The target, a universal stress protein from Sphaerotilaceae (possibly one domain of it): MYRNILVPLDGSETALRGLREALRLAEHRPSTLHLLHVLADYPLMVEMSRGVDFEVSRQRLRQHGAQVLAVGERLAAQAGIECRSTVCEAQGQRVADLIVAEARQQHCGLIVIGSHGRRGVGHALLGSDAELVARLAPMPVLLVKGASDSGHAE

The starting binder, a 121-residue nanobody: QVQLVESGGGLVQAGGSLRLSCAASGFTGEILLMAWYRQAPGKEREWVAAISGINGKPRYADSVKGRFTISRDNAKNTVYLQMNSLKPEDTAVYYCNVRERSDGVPSESYWGQGTQVTVSA

Folding the sequences together gives this model.
Amino acid sequence: MYRNILVPLDGSETALRGLREALRLAEHRPSTLHLLHVLADYPLMVEMSRGVDFEVSRQRLRQHGAQVLAVGERLAAQAGIECRSTVCEAQGQRVADLIVAEARQQHCGLIVIGSHGRRGVGHALLGSDAELVARLAPMPVLLVKGASDSGHAE
Amino acid sequence: QVQLVESGGGLVQAGGSLRLSCAASGFTGEILLMAWYRQAPGKEREWVAAISGINGKPRYADSVKGRFTISRDNAKNTVYLQMNSLKPEDTAVYYCNVRERSDGVPSESYWGQGTQVTVSA
Repeated sequence: MYRNILVPLDGSETALRGLREALRLAEHRPSTLHLLHVLADYPLMVEMSRGVDFEVSRQRLRQHGAQVLAVGERLAAQAGIECRSTVCEAQGQRVADLIVAEARQQHCGLIVIGSHGRRGVGHALLGSDAELVARLAPMPVLLVKGASDSGHAE
Repeated sequence: QVQLVESGGGLVQAGGSLRLSCAASGFTGEILLMAWYRQAPGKEREWVAAISGINGKPRYADSVKGRFTISRDNAKNTVYLQMNSLKPEDTAVYYCNVRERSDGVPSESYWGQGTQVTVSA
């Protein structure tokens, strides 16, 4: 039984599809969802190259991460499902390594992750990270694919 | 400073009823979820019921559906657990749990100290 389920979130609809699947799994079980947002080094480097102060940029990215998590927390709360949230900063580590490390630390028996992340500058891309997580993780990984990924051309 | 105070526990015979209260104070953010957990001697803490702070939707563990009702007093940030048709296996320490979110940070969970419920055969 999966009492602890890790759900990485990056602000994309694909990540939210992963969360909605985790919520469905938790509907009939006493599961806790662990929501994780990883702040990758790349978004911070982009902000600094625009002349933005390091601490201002870091604080802004942490605030964005908290807002990404807030969406997930509200969805879980609406479903009456307990969740915990963490913002984790990458300091040279791969996003996938941090996801697996958090799942181990929180004793998660399952990682539910979207197959594609938010696309664009400043955000983690869950697609390639999802594949690497599936390869590295010592626990089951549920990859959730979206039928609407082709809609980005609009 | 966040404080959660449970009350309403006690000794009751099987088939009886109790109403637990959890008075929540000191919260400055949005209350996302209010819940009851219980822990019997020698067992792990288990979830009993929850009520959404967003839309008031209740959710129950299968073992208590139809017997327990969770509700909230919106004016006082107080959550209640009405426990009917009590069984000896409901004997446990009951804990109140509240998840709060402040802007700019991930949400945080708070626990009360618990109230004892004992159901005699």

The site centered on the target's helix from Gln63 to Ala79, the Gly80 to Glu82 loop after it, and the strand from Cys83 to Val87. Arg3 and the stretch from Ala26 to Pro30 lay alongside. Numbering is sequential along each chain and follows no antibody scheme. All structures and binding outcomes here were computed, and none was measured. Each candidate was made from the running best and compared with it, and every swap is in the binder.

The first candidate was Ser107Ala in CDR3, where the serine had hydrogen-bonded to the target's Glu73 through both backbone and side chain. Predicted binding was sharply reduced. The model could not place the variant reliably, perhaps because this design depended on the hydroxyl, a good partner for a carboxylate.

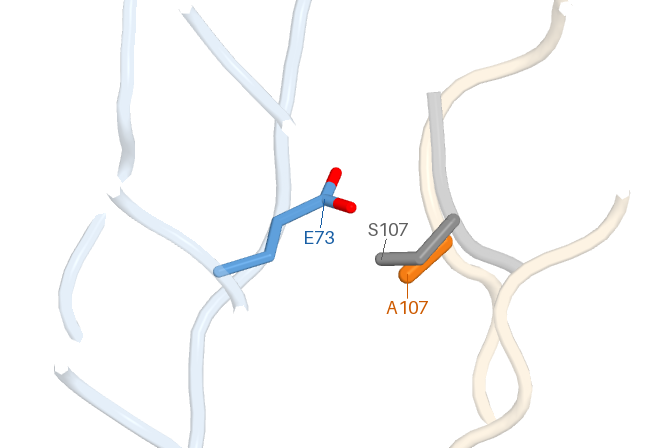
Ser107Ala beside the target's Glu73, with the old side chain gray, the new one orange and target residues blue. Dashes in these pictures mark polar contacts in a single prediction; some don't hold up in repeat predictions, and the text doesn't count them.

Next came Leu32Val/Asn55Leu. Leu32 in CDR1 had rested against the target's Ala77, and Asn55 in CDR2 had grazed Gln78. The pair was expected to reduce affinity greatly, and no trustworthy complex emerged. Valine may have been too short to reach Ala77, or leucine unsuited to the polar helix end.

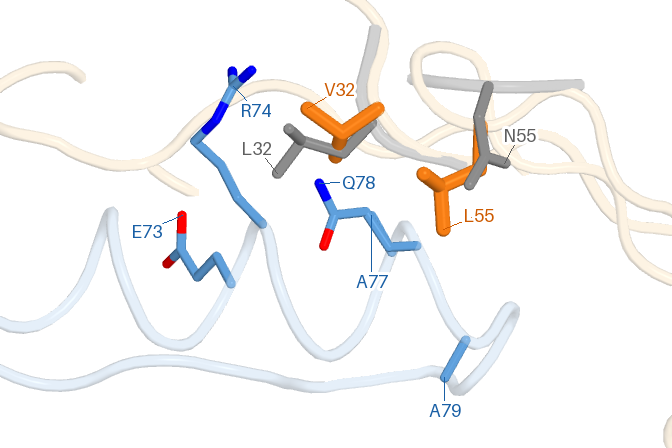
Leu32Val/Asn55Leu overlaid on the starting pose, near the target's Ala77 and Gln78.

Asn55Gln then lengthened that same asparagine beside the target's Gln78, keeping its amide. It was predicted to be very damaging, and the binding mode became uncertain. Such a faint original contact does not explain so large an effect.

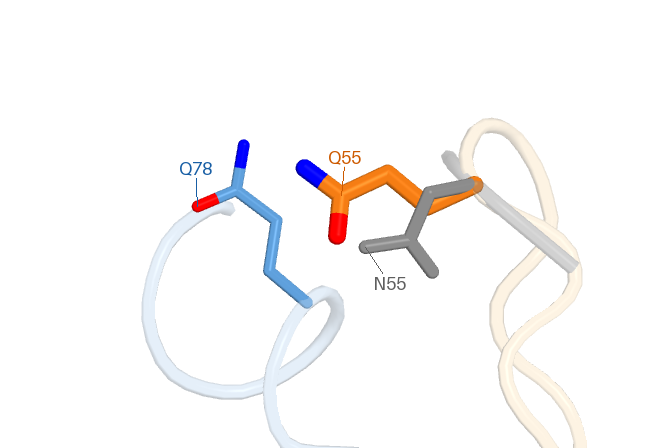
Asn55Gln overlaid on the starting pose, beside the target's Gln78.

Leu32Trp/Leu33Thr replaced neighboring CDR1 leucines, the first lying on the target's Ala77 and the second on Gly80 and Glu82. Predicted binding fell steeply, with no dependable pose. Tryptophan could have crowded the helix and threonine could have left the loop uncovered, but their effects were not separated.

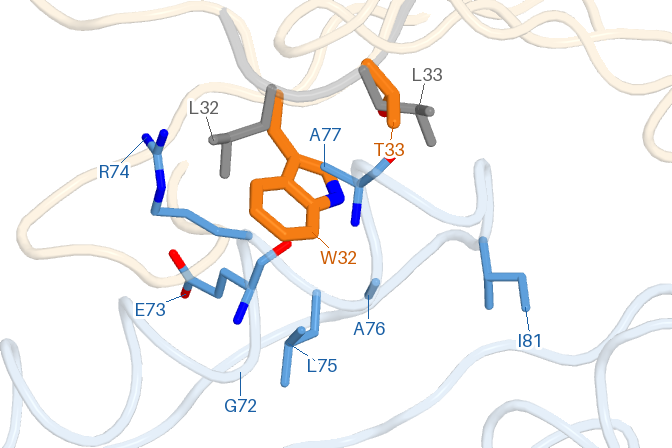
Leu32Trp/Leu33Thr overlaid on the starting pose, by the target's Glu73 to Ala77 and Ile81.

In CDR2, Ser52Met changed a serine that had hydrogen-bonded to the backbone of the target's Ala77. This was expected to reduce affinity severely, and the model did not settle on a complex. Methionine cannot donate that bond and probably needed more room than the helix end offered.

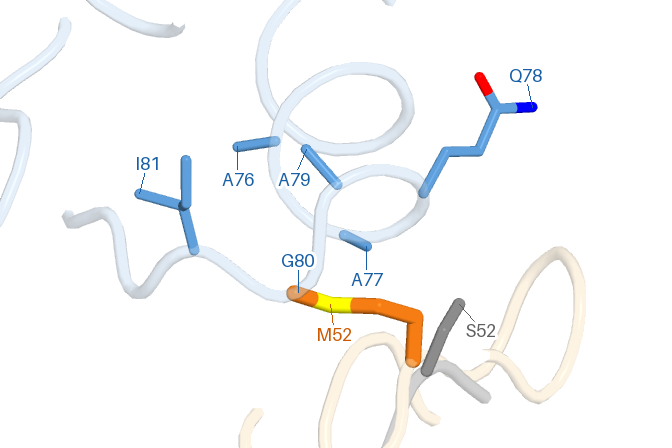
Ser52Met overlaid on the starting pose, near the target's Ala76 to Ile81.

Ala50Ser added a hydroxyl to a CDR2 residue that had only brushed the target's Gly80. The swap was predicted to be advantageous, and it became the running best. Ser50 still made only slight contact with Gly80, so the contacts gave no clear reason, although a hydroxyl could suit the exposed backbone there.

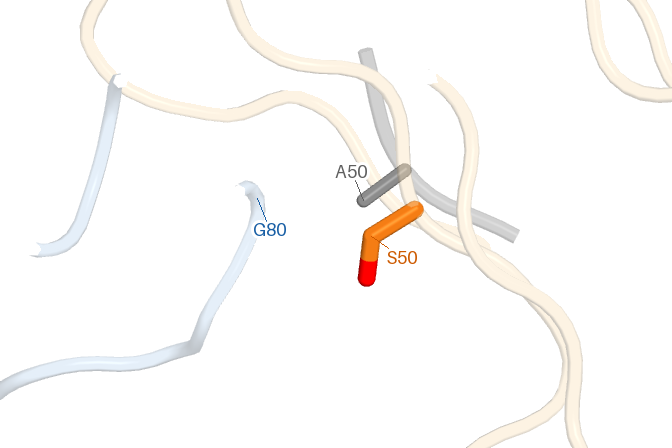
Ala50Ser beside the target's Gly80.

With Ser50 in place, Ser107Ala/Ser109Asn altered the CDR3 serine bonded to the target's Glu73 and another that skimmed Glu82. Predicted binding was much reduced. Ala107 kept the backbone bond and lay against Glu73, while Asn109 only grazed Cys83 and Arg84. The hydroxyl's bond was thus lost with little in return, which may account for part of the drop.

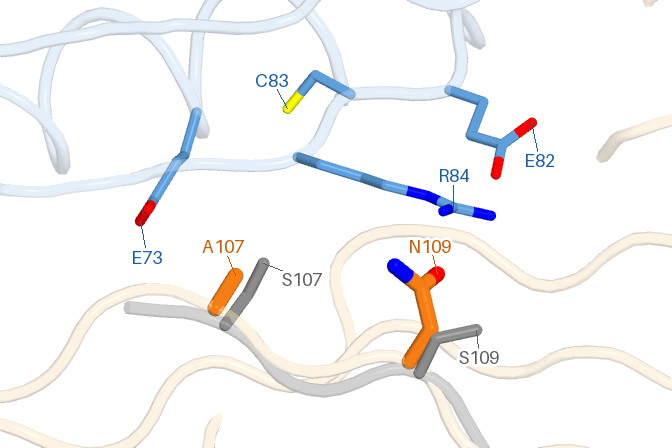
Ser107Ala/Ser109Asn with the target's Glu73, Glu82, Cys83 and Arg84.

Ser52Ala/Pro106Leu removed the hydroxyl bonded to the target's Ala77, along with a CDR3 proline in light contact with Glu73 and Ser85. The combination was predicted to be highly damaging. Ala52 packed against Gln78, Leu106 reached Ala66, Leu69 and Ser85, and Ser50 bonded to the Gly80 backbone. However, the binder's Ile54 left Ala77, and Ser107 lost its backbone bond to Glu73. The new packing apparently could not repay the lost anchors.

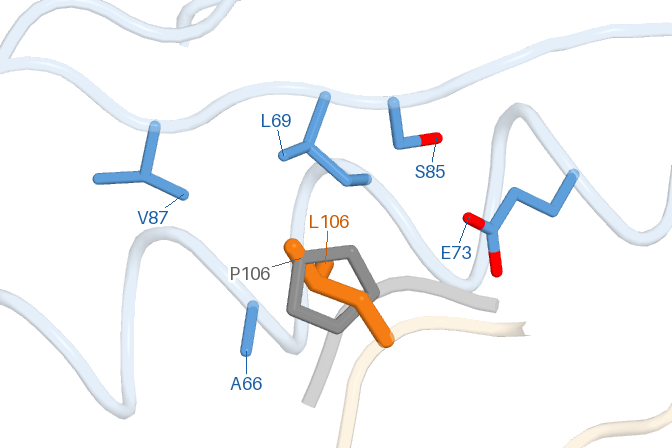
The Pro106Leu swap among the target's Ala66, Leu69, Glu73, Ser85 and Val87.

Val105Glu/Ser109Asn changed CDR3 residues at the margins, the valine just reaching the target's Ala66 and the serine just reaching Glu82. A large reduction in affinity was expected. Glu105 found no stable partner, and Asn109 merely brushed Glu82 and Arg84. Ser50 bonded to Gly80, but the binder's Arg99 stopped packing against Arg84. Extra negative charge near a helix bearing Glu73 may have been unwelcome.

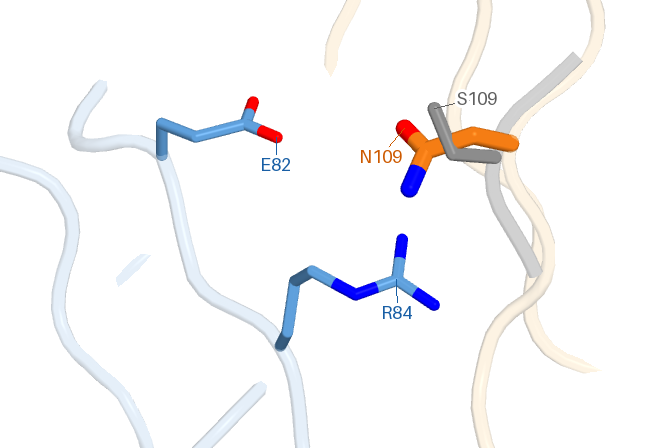
The Ser109Asn swap near the target's Glu82 and Arg84.

Ser109Asn was then tried alone, again replacing that faint contact with the target's Glu82. Predicted binding was reduced, though less than with either pairing. The asparagine hovered near Glu82 and Arg84 without a hydrogen bond, so it may have added bulk with nothing to satisfy its amide.

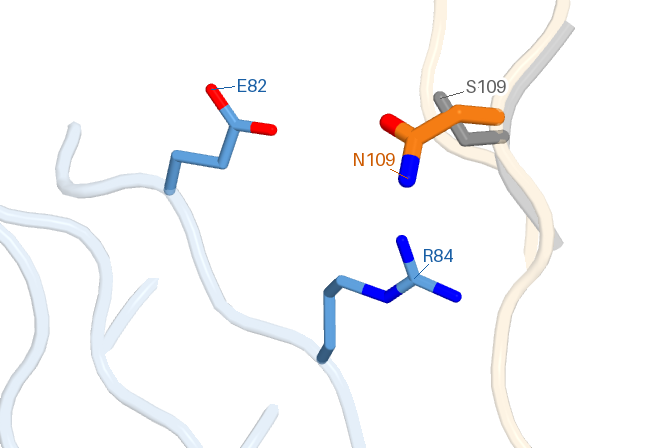
Ser109Asn with the target's Glu82 and Arg84.

Ser52Thr/Arg99Ile added a methyl to the serine bonded to the target's Ala77 and replaced a well-connected CDR3 arginine. Arg99 had formed a salt bridge with Glu82, bonded to the Cys83 backbone and packed against Cys83 and Arg84, despite sharing the latter's positive charge. These swaps were predicted to be very damaging, and no reliable pose was found. Branching at position 52 or a nonpolar residue facing the polar strand could each have contributed.

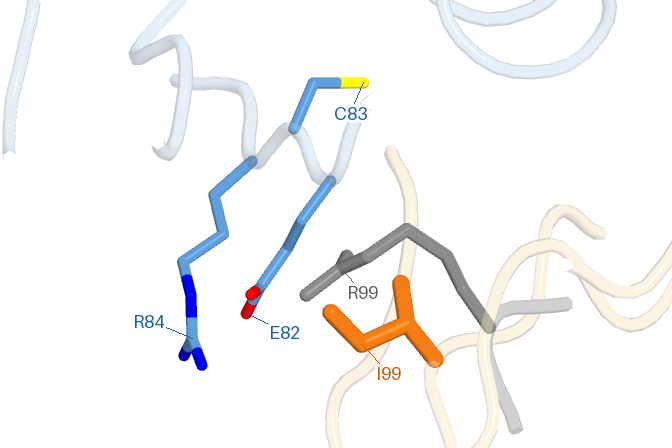
The Arg99Ile swap facing the target's Glu82, Cys83 and Arg84.

Leu32Pro/Arg59Asn replaced the leucine on the target's Ala77 and a CDR2 arginine. Arg59 had bonded to the backbones of Ala26, Glu27, Arg29 and Gly80 while lying across Gly80 and Ile81. Predicted binding dropped heavily, leaving the placement unresolved. Asparagine was probably too short to span those backbone groups, and proline may also have distorted CDR1.

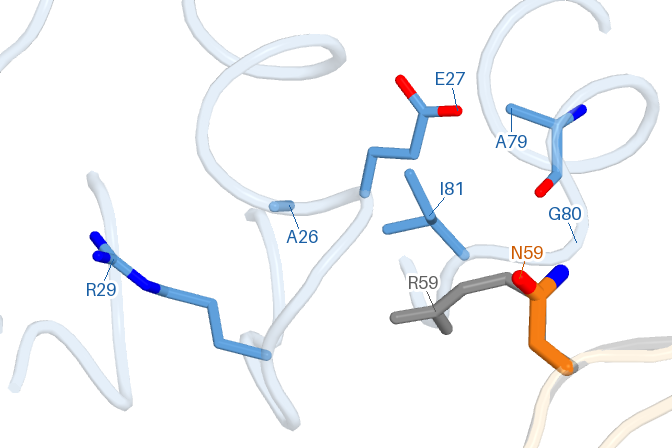
The Arg59Asn swap overlaid on the running best's pose, near the target's Ala26, Glu27, Arg29, Gly80 and Ile81.

Arg99Gln/Ser109Asn changed both the arginine engaging the target's Glu82, Cys83 and Arg84 and the serine grazing Glu82. Together they were expected to enhance affinity, and this became the running best. Gln99 kept only the packing against Cys83, while Asn109 now hydrogen-bonded to that residue's backbone. Elsewhere, Ser50 bonded to Gly80, Pro106 gained contact with Leu69, and Ser107 packed against Glu73. The salt bridge was gone, but so was the like charge beside Arg84. Since Asn109 had been unfavorable with arginine present, the shorter, neutral glutamine plausibly let it reach the strand.

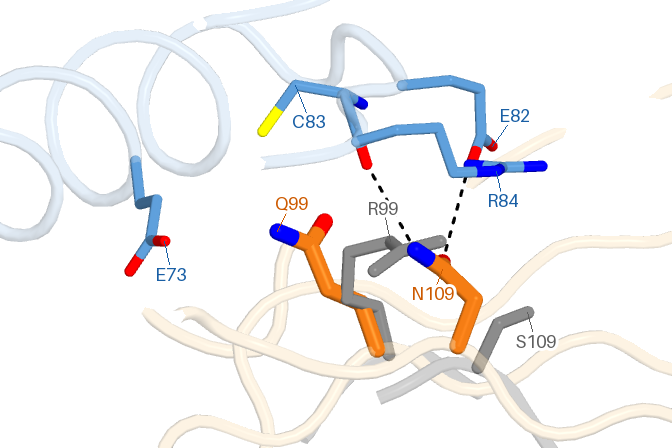
Arg99Gln/Ser109Asn with the target's Glu73, Glu82, Cys83 and Arg84.

On that background, Ser102Arg/Ser107Ala changed a CDR3 serine with no lasting target contact and the one bonded to the target's Glu73. Predicted binding was essentially unchanged, and the running best stayed. Arg102 found no steady partner, while Ala107 retained the backbone bond and packing with Glu73. The hydroxyl may have mattered less once CDR3 was held differently at the strand, although compensation by Arg102 could not be excluded.

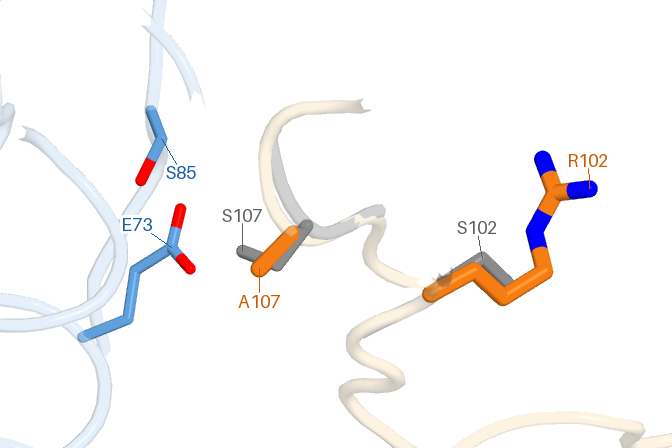
Ser102Arg/Ser107Ala with the target's Glu73 and Ser85.

Leu33Tyr/Pro106Val replaced the leucine covering the target's Gly80 and Glu82 and the proline now seated on Leu69, Ser85 and Val87. This was expected to reduce affinity, and it was not kept. Tyr33 extended its packing to Ile81, whereas Val106 touched Ala66 and Ser85 but lost Leu69 and Val87. Giving up that nonpolar patch or proline's rigidity could explain the result, as could tyrosine's bulk.

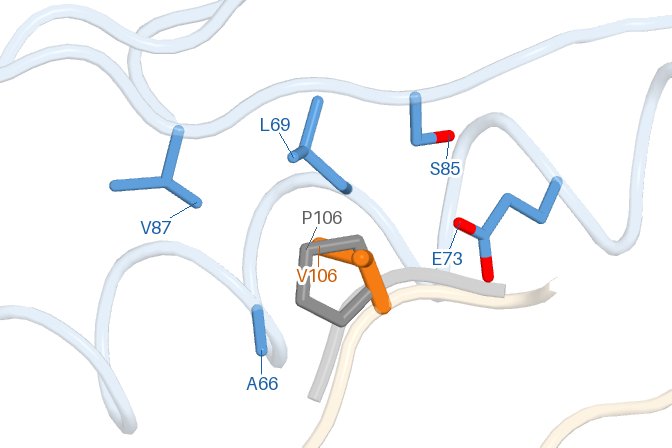
The Pro106Val swap among the target's Ala66, Leu69, Glu73, Ser85 and Val87.

Asn109Ser restored the original serine while keeping Gln99, replacing the amide bonded to the target's Cys83 backbone. The reversal was predicted to be damaging. Ser109 again only skimmed Glu82, and added packing between the binder's Arg101 and Glu73 did not compensate. This isolated the value of Asn109 alongside Gln99, most likely through its bond to the strand.

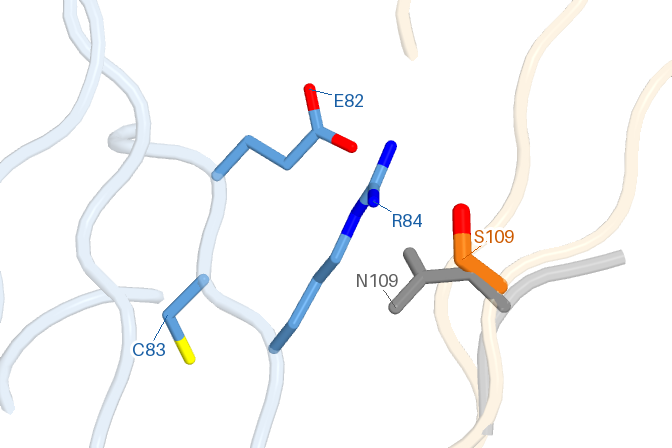
Asn109Ser with the target's Glu82, Cys83 and Arg84.

The best design overall carried Ala50Ser/Arg99Gln/Ser109Asn, with a confidently modeled interface and improved predicted binding over the start: QVQLVESGGGLVQAGGSLRLSCAASGFTGEILLMAWYRQAPGKEREWVASISGINGKPRYADSVKGRFTISRDNAKNTVYLQMNSLKPEDTAVYYCNVQERSDGVPSENYWGQGTQVTVSA

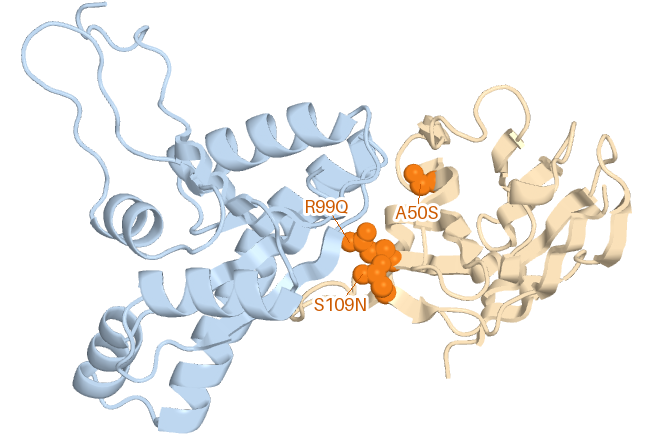
The final complex, with the target pale blue, the binder pale orange and side chains that differ from the start as orange spheres.

For this target, the predictions favor polar side chains of the right length to meet exposed backbone. In the binder, that means small serines at 50 and 52 for the target's Gly80 and Ala77, Asn55 for Gln78, and the long Arg59 reaching Ala26, Glu27, Arg29 and Gly80. At Cys83 they favor neutral Gln99 and Asn109 together. Ser107 held Glu73, and its hydroxyl appeared dispensable only in a variant that also carried this pair and Arg102.

Packing came from the binder's Leu32 and Ile54 on the helix, Leu33 and Tyr37 on the following loop, Trp47 on Pro30, and Pro106 on Leu69, Ser85 and Val87. Salt bridges joined the binder's Glu30, Glu44 and Arg101 to the target's Arg74, Arg3 and Glu73, respectively, though these were never varied.

The predictions argue against methionine at 52, glutamine at 55, and Asn109 alongside Arg99. They also discourage replacing Leu32, Leu33, Arg59 or Pro106, putting glutamate at 105, or putting isoleucine at 99, but that evidence is less direct because each was changed only together with another residue.